# Side-chain replacements in a nanobody against a Nocardioides ABM domain-containing protein

Target, an ABM domain-containing protein from Nocardioides: MSRVVVRYRVRPECAEENLRLVRAVFAELAEIRPDGFAYQSAVLDDGVTFVHQVDGDSTVLRELPAFQRFAWTVGERCEDPPVQSAAHVVGAYDGRTS

Starting nanobody, numbered sequentially along the chain: EVKLVESGGGLVQPGGSLRLSCAASGSGSRMYPMGWYRQTPGKQRDLVADIRIFDYTEYGDSVKGRFTISRDNTKNTVYLQMNSLKPEDTAVYYCYGRRKSKLEYWGQGTQVTVSS

Folding the sequences together gives this model.
């Protein structure tokens, strides 16, 4: 099983803008509720390092206007280029009750 | 020192195909976007294709549907598959990458000639 992981650090003065752009993506996803993939984004405790994980068919995600706005400019907010990796899932466990 | 090295250029007949490769090497060689521009004598370099984070791609209008860009992140290498080549595709093809908003890298260029 595989997924795509993207990790990057934005400059501190860009952190609020990056967060707003990412939150706009999840607002659109909540409205449209597309199928075929899972997606999450987290910012680390430093407030500037973001990790995105996408599992499944990301074609719909890449077509969302909010995702395009976020993704097209994210490199400009980073001091070093984002790192994109294919990741192979070696296990998963979710013990939380739905 | 970051270096971009192109390969795969050459002479091909119209309707033929070529595959260009560009390997990025050196400390800090990861770049987004990476891609290709081309230049004919007396003109500015024109975008052929690039690939960005989350696998977004952009193509110049004249090559869309005929050329495909791809990237192998484990090798820091981008590829340009050029199909259905036309004489107007004749140019020097330059690999391009940006490490930061102001730090751009260019390869030396590889000649592609489409002629009978």
């Amino acid at each position: 099983m595989s997924r795509v992981v993207v990790r990057y650090r934005v400059r501190p003065e860009c952190a609020e803008e990056n967060l707003r752009l990412v939150r706009a993506v999840f607002a659109e996803l909540a409205e449209i509720r597309p199928d075929g993939f899972a997606y999450q984004s987290a910012v680390l405790d430093d407030g500037v390092t973001f990790v995105h994980q996408v599992d499944g068919d990301s074609t719909v995600l890449r077509e969302l206007p909010a995702f395009q706005r976020f993704a097209w400019t994210v490199g400009e907010r980073c001091e070093d280029p984002p790192v994109q990796s294919a990741a192979h899932v070696v296990g998963a466990y979710d013990g939380r009750t739905s | 020192e970051v270096k971009l090295v192109e390969s795969g250029g050459g002479l091909v007949q119209p309707g033929g195909s070529l595959r260009l490769s560009c390997a990025a090497s050196g400390s800090g060689s990861r770049m987004y976007p990476m891609g290709w521009y081309r230049q004919t004598p007396g003109k500015q370099r024109d975008l052929v294709a690039d690939i960005r984070i989350f696998d977004y791609t952009e193509y110049g209008d004249s090559v869309k549907g005929r050329f495909t860009i791809s990237r192998d992140n484990t090798k820091n290498t981008v590829y340009l598959q050029m199909n259905s080549l036309k004489p107007e595709d004749t140019a020097v093809y330059y690999c391009y990458g940006r490490r930061k908003s102001k730090l751009e890298y260019w390869g030396q260029g590889t000649q592609v000639t489409v002629s009978s």

All structures and effects reported here came from computational prediction, and none was measured.

## R30N/S101P

In the starting binder, R30 of CDR1 hydrogen-bonded to the backbone of target P81 and P82 and lay against V83, while S101 of CDR3 made no lasting contact. The R30N/S101P candidate was predicted to bind more tightly than the starting design, and both replacements were kept.

N30 retained only the bond to P82, P101 stayed clear of the target, and binder K100 stopped packing against target E79. A short amide can satisfy a backbone carbonyl without immobilizing a long side chain, but the contacts alone did not explain the gain.

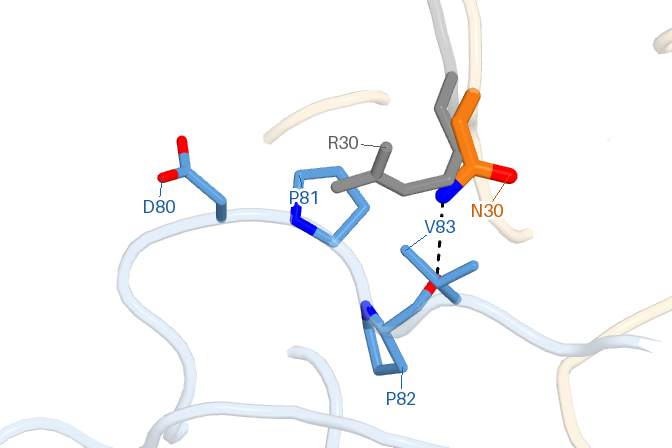
R30N beside target D80, P81, P82 and V83, with the old side chain in gray, the new one in orange and target residues in blue. These views use one predicted model apiece and draw its polar contacts as dashes; the text follows the consensus of the predictions, so the two can differ.

## Y56R/R99N

Binder Y56, in CDR2, rested against target R62, F67, Q68, A71 and W72, with hydrogen bonds to the backbone of R62 and Q68. Binder R99 formed a salt bridge with target D80 and lay against P81. With Y56R/R99N, the modelled hold on the target loosened relative to the best design so far.

R56 contacted only W72, and N99 merely grazed P81. Arginine was probably a poor substitute for a ring on this largely nonpolar helical surface, although the lost salt bridge may also have contributed.

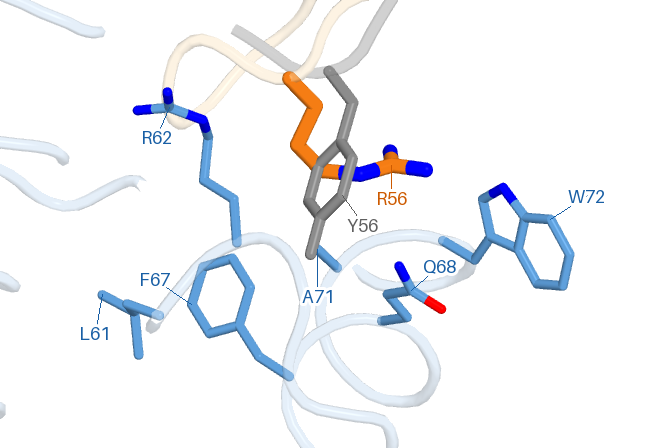
Y56R with target L61, R62, F67, Q68, A71 and W72.

## D55G

D55, in the binder's CDR2, hydrogen-bonded to target Q84. Given D55G, the binder was expected to bind worse than the best design so far.

Glycine only brushed target R62 and Q84, and binder N30 lost its bond to target P82. Removing the carboxylate cost a polar anchor and may also have made the loop more flexible.

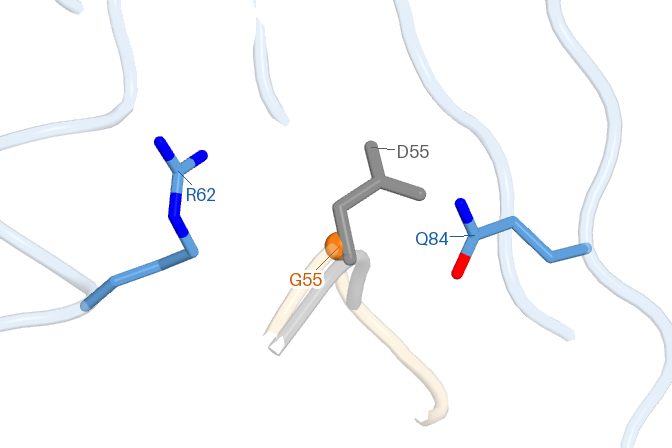
D55G near target R62 and Q84.

## F54L/D55Y

Binder F54 sat among target V6, H52, F67, F70 and A71, between strands and helix, and both its backbone and the neighboring D55 hydrogen-bonded to target Q84. The F54L/D55Y candidate was predicted to bind less tightly than the best design so far.

L54 kept the backbone bond and settled against target V4, V6, Y39, V54 and F67. Y55 leaned on V4 but no longer bonded to Q84, and binder N30 and Y56 each lost a hydrogen bond. Since leucine remained well packed, the missing aspartate was the likelier cause, in line with D55G.

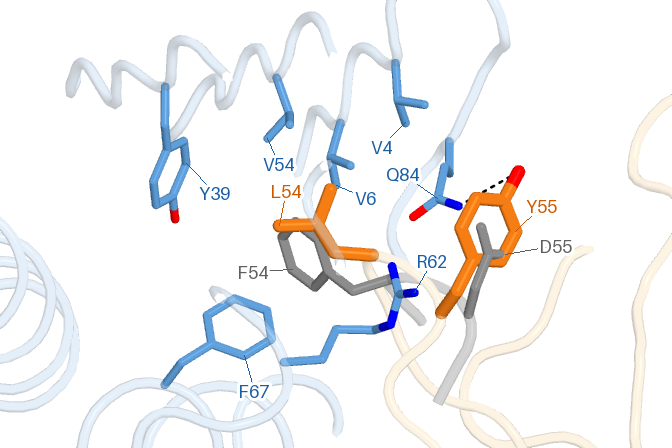
F54L/D55Y among target V4, V6, Y39, V54, R62, F67 and Q84.

## Y32M/P101R

Binder Y32, in CDR1, lightly touched target P82 and Q84, and P101 had no stable partner. With Y32M/P101R, the computed hold tightened over that of the best design so far, and both replacements were carried forward.

M32 only skimmed target P81 and P82. R101, however, formed a salt bridge and a backbone-to-backbone hydrogen bond with target E79, and packed against R11 despite their like charges. Binder K100 also gained a salt bridge to target D80. Pairing a basic CDR3 with this acidic loop plausibly helped, though the two replacements were not separated.

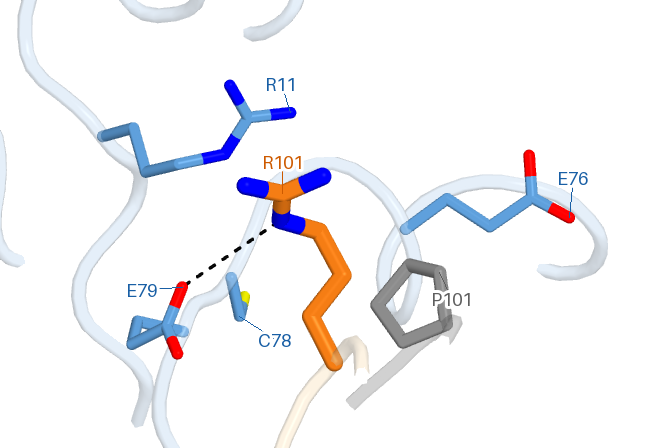
P101R with target R11, E76, C78 and E79, the old binder laid onto the new pose.

## G28V/R98F

Binder G28, in CDR1, made no persistent contact, and R98, in CDR3, just reached target P81. Given G28V/R98F, the binder was expected to bind far worse than the best design so far.

Neither new side chain found a real partner. Binder I53 exchanged target Q84 for A71 and V74, and binder Y56 lost its bond to target R62. These shifts hardly accounted for so large a drop, which may have reflected altered loop shapes.

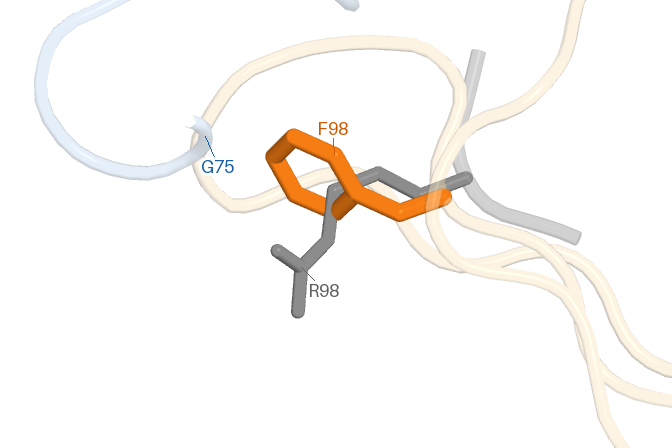
R98F near target G75.

## F54L/R99Y

Binder F54 contacted target V6, H52, F67 and F70, whereas R99 by now only grazed P81. The F54L/R99Y candidate was predicted to bind more tightly than the best design so far and took its place.

L54 packed against target V6, Y39, V54 and F67 and kept its backbone bond to Q84, while Y99 remained peripheral. Binder I53 gained target Y8 and F70 as it left Q84, and M32 settled onto target P82. Leucine may have let CDR2 seat better in the hydrophobic groove, although a contribution from Y99 could not be excluded. The result also pointed to D55Y as the liability in the earlier pairing.

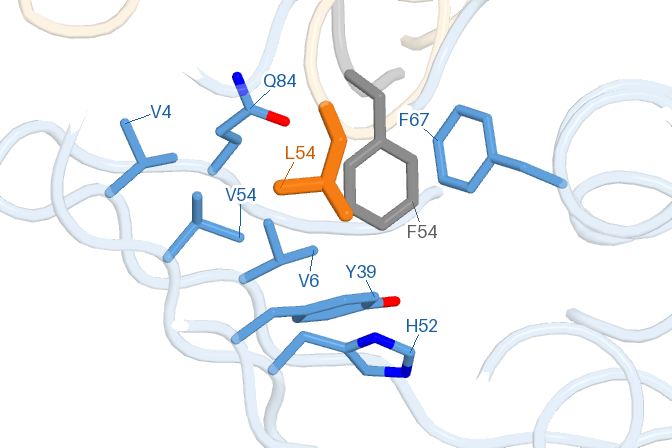
F54L among target V4, V6, Y39, H52, V54, F67 and Q84.

## I53W/E58F

Binder I53 was surrounded by target V6, Y8, F70, A71, V74 and P82, and E58 lay against target W72. With I53W/E58F, the predicted hold became much looser than in the best design so far.

The complex could not be modelled reliably, so no new contacts could be assigned. Tryptophan may have been too large for a space that isoleucine already filled, but E58F could have shared the responsibility.

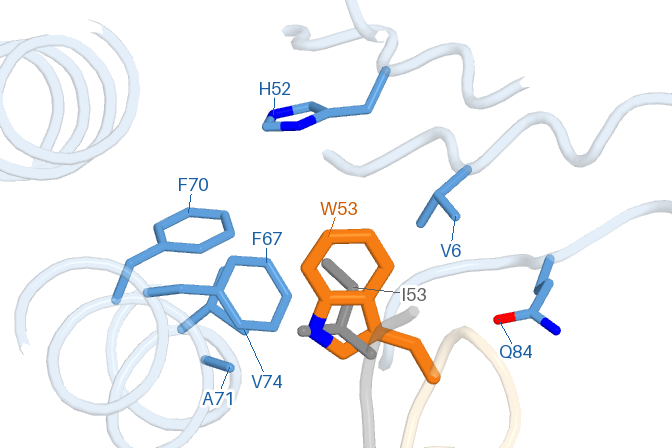
I53W with target V6, H52, F67, F70, A71, V74 and Q84.

## N30R/R101T

Binder N30 hydrogen-bonded to the backbone of target P81 and P82 and contacted V83. Binder R101 lay along target R11, E76, C78 and E79, with its salt bridge and backbone bond to E79. Given N30R/R101T, the binder was expected to bind far worse than the best design so far.

R30 kept only the V83 contact, and T101 scarcely reached C78. Polar anchors in CDR1 and CDR3 had disappeared together, which probably explained the size of the loss.

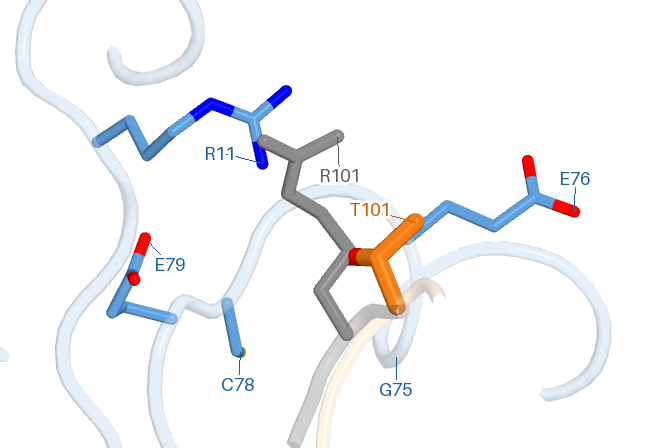
R101T beside target R11, G75, E76, C78 and E79.

## M32W/R101N

Binder M32 rested on target P82, and R101 was paired with target E79. The M32W/R101N candidate was predicted to bind far less tightly than the best design so far.

W32 packed against target P82 and Q84 and bonded to the P82 backbone, while N101 contacted G75 and E76 instead of E79. Binder I53 lost target Y8 and A71, and N30 lost its bond to P81. The added contacts evidently did not compensate for these losses, and the bulky tryptophan may itself have displaced CDR2.

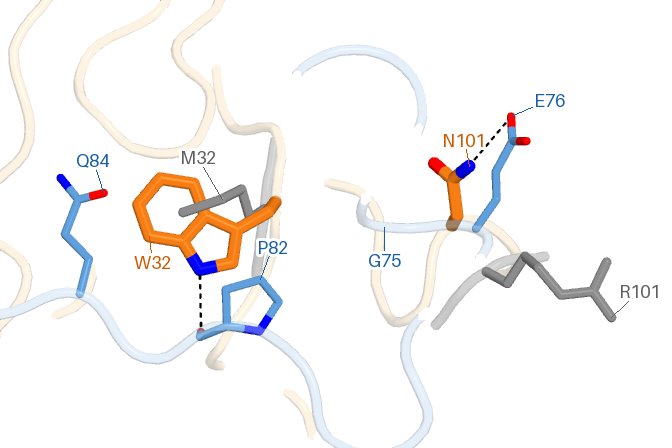
M32W/R101N with target G75, E76, P82 and Q84, the old binder laid onto the new pose.

## E58P

E58, at the end of the binder's CDR2, packed against target W72. With E58P, the modelled hold tightened beyond that of the best design so far, and the proline was retained.

P58 contacted the same tryptophan, and the only other change was that framework N73 of the binder left target Q84. The contacts thus offered little explanation. A rigid, nonpolar ring may have suited the indole better than a charged side chain, or may have steadied the backbone.

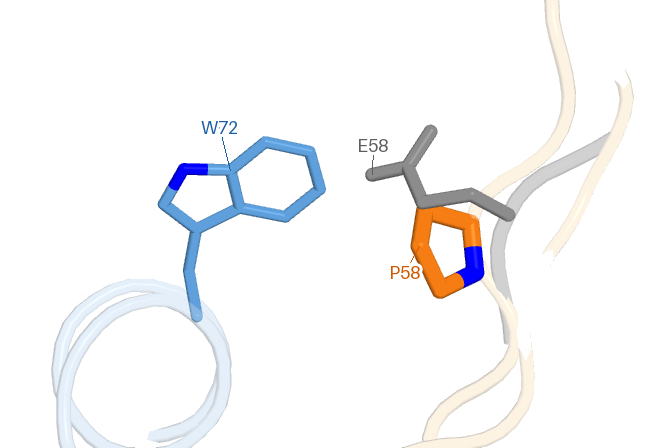
E58P against target W72.

## R101Q

Binder R101 packed against target R11 and E79 and held E79 through both side chain and backbone. Given R101Q, the binder was expected to bind worse than the best design so far.

Glutamine preserved the backbone bond but lost the packing and the salt bridge, and binder K100 lost its own bridge to target D80. This single replacement showed that the arginine side chain mattered in the prediction, probably through its charge and reach.

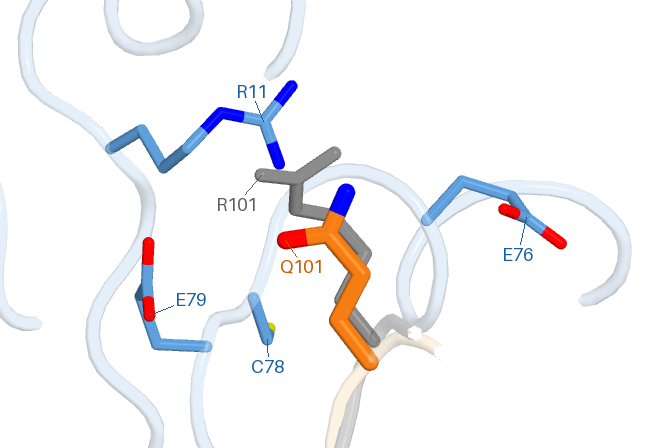
R101Q beside target R11, E76, C78 and E79.

## R98Q

Binder R98 made only glancing contact with target G75, E76 and P81. The R98Q candidate was predicted to bind about as well as the best design so far and was not adopted.

Q98 still brushed P81. Positive charge appeared dispensable here, which suggested that the G28V/R98F loss had arisen from the valine or the phenylalanine rather than from removing arginine.

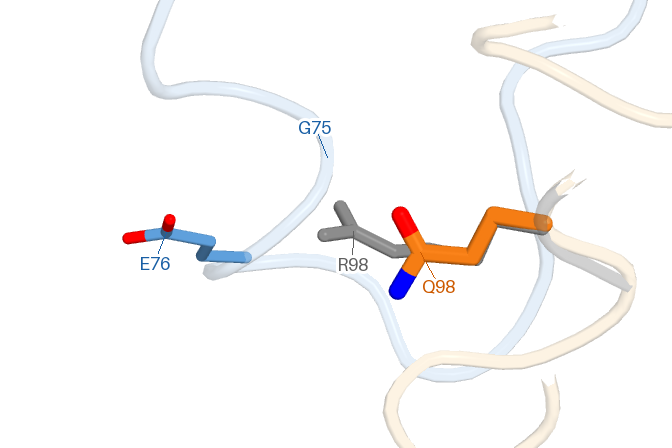
R98Q near target G75 and E76.

## M32N/R52G

Binder M32 lay on target P82, while R52 of CDR2 packed against target W72 and hydrogen-bonded to its backbone. With M32N/R52G, the computed hold loosened relative to the best design so far.

N32 traded packing for a hydrogen bond to the P82 backbone, and G52 lost W72 altogether. New contacts from binder D55 to target R62 and from Y56 to F67 apparently did not make up the difference. Either replacement could have been responsible.

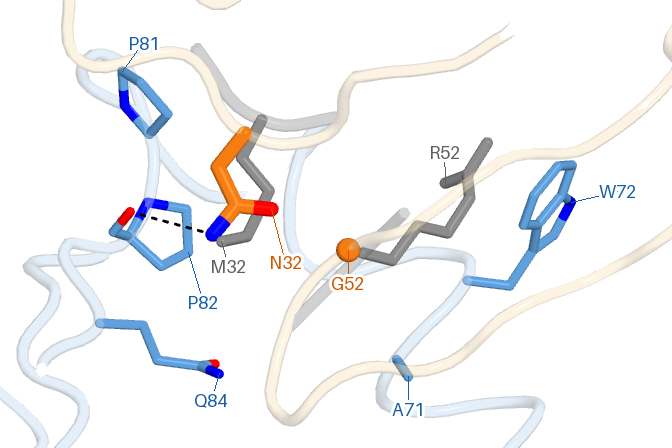
M32N/R52G with target A71, W72, P81, P82 and Q84.

## Y56F

Binder Y56 now rested against target Q68, A71 and W72 without its earlier hydrogen bonds. Given Y56F, the binder was expected to bind much like the best design so far, which remained unchanged.

F56 kept the same partners. The ring therefore seemed to do the work at this position, with the hydroxyl adding little.

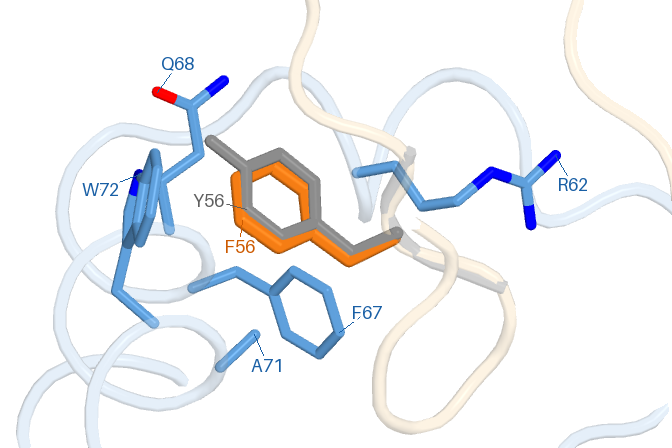
Y56F with target R62, F67, Q68, A71 and W72.

## R52G

Binder R52 engaged target W72 through packing and a bond to its backbone. The R52G candidate was predicted to bind less tightly than the best design so far.

G52 only grazed target Q84, and the loss came despite a new salt bridge and backbone bond between binder D55 and target R62. Arginine can lie along an indole while donating a hydrogen bond, and losing both roles was probably enough to explain the M32N/R52G result as well.

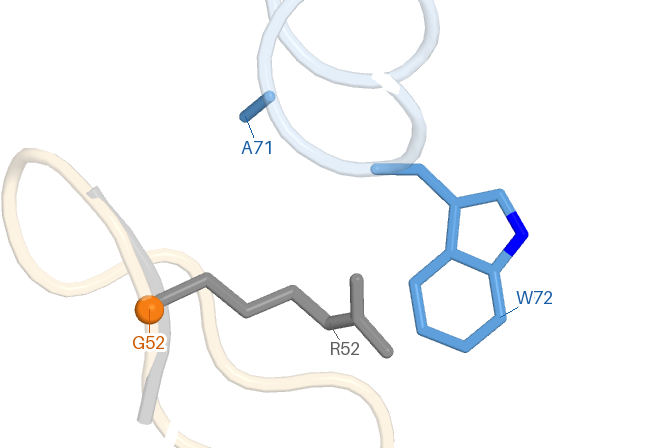
R52G near target A71 and W72.

## What the predictions favored

The best design overall was the E58P candidate, which carried R30N/Y32M/F54L/E58P/R99Y/S101R relative to the start. It was predicted to bind far better than the starting nanobody, with a confidently modelled interface.

Final sequence: EVKLVESGGGLVQPGGSLRLSCAASGSGSNMMPMGWYRQTPGKQRDLVADIRILDYTPYGDSVKGRFTISRDNTKNTVYLQMNSLKPEDTAVYYCYGRYKRKLEYWGQGTQVTVSS

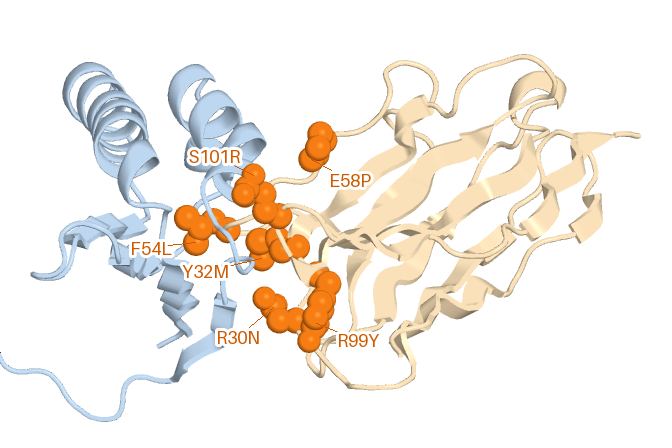
The whole final complex, with the target in pale blue, the binder in pale orange and side chains that differ from the start as orange spheres.

The predictions favored an interface centered on CDR2, with medium-sized aliphatic side chains at binder positions 53 and 54 filling the groove lined by target V6, Y8, Y39, V54, F67, F70 and V74. Beside it, target W72 was best served by arginine at binder position 52, an aromatic ring at 56 and proline at 58, with framework L47 also touching it. Target Q84 was held by binder D55 and the backbone of L54.

At the edges, the preferred designs placed asparagine at binder position 30 and methionine at 32 against target P82, though neither was tested alone. Arginine at 101 paired with target E79 and supported the bridge from binder K100 to target D80. Positions 98 and 99 made little direct contact in the final design.

The predictions disfavored glycine at binder position 52 or 55 and neutral polar side chains in place of R101. Candidates with tyrosine at 55, arginine at 56, tryptophan at 32 or 53, valine at 28, or phenylalanine at 58 or 98 also fared worse, although each of these came with a second replacement.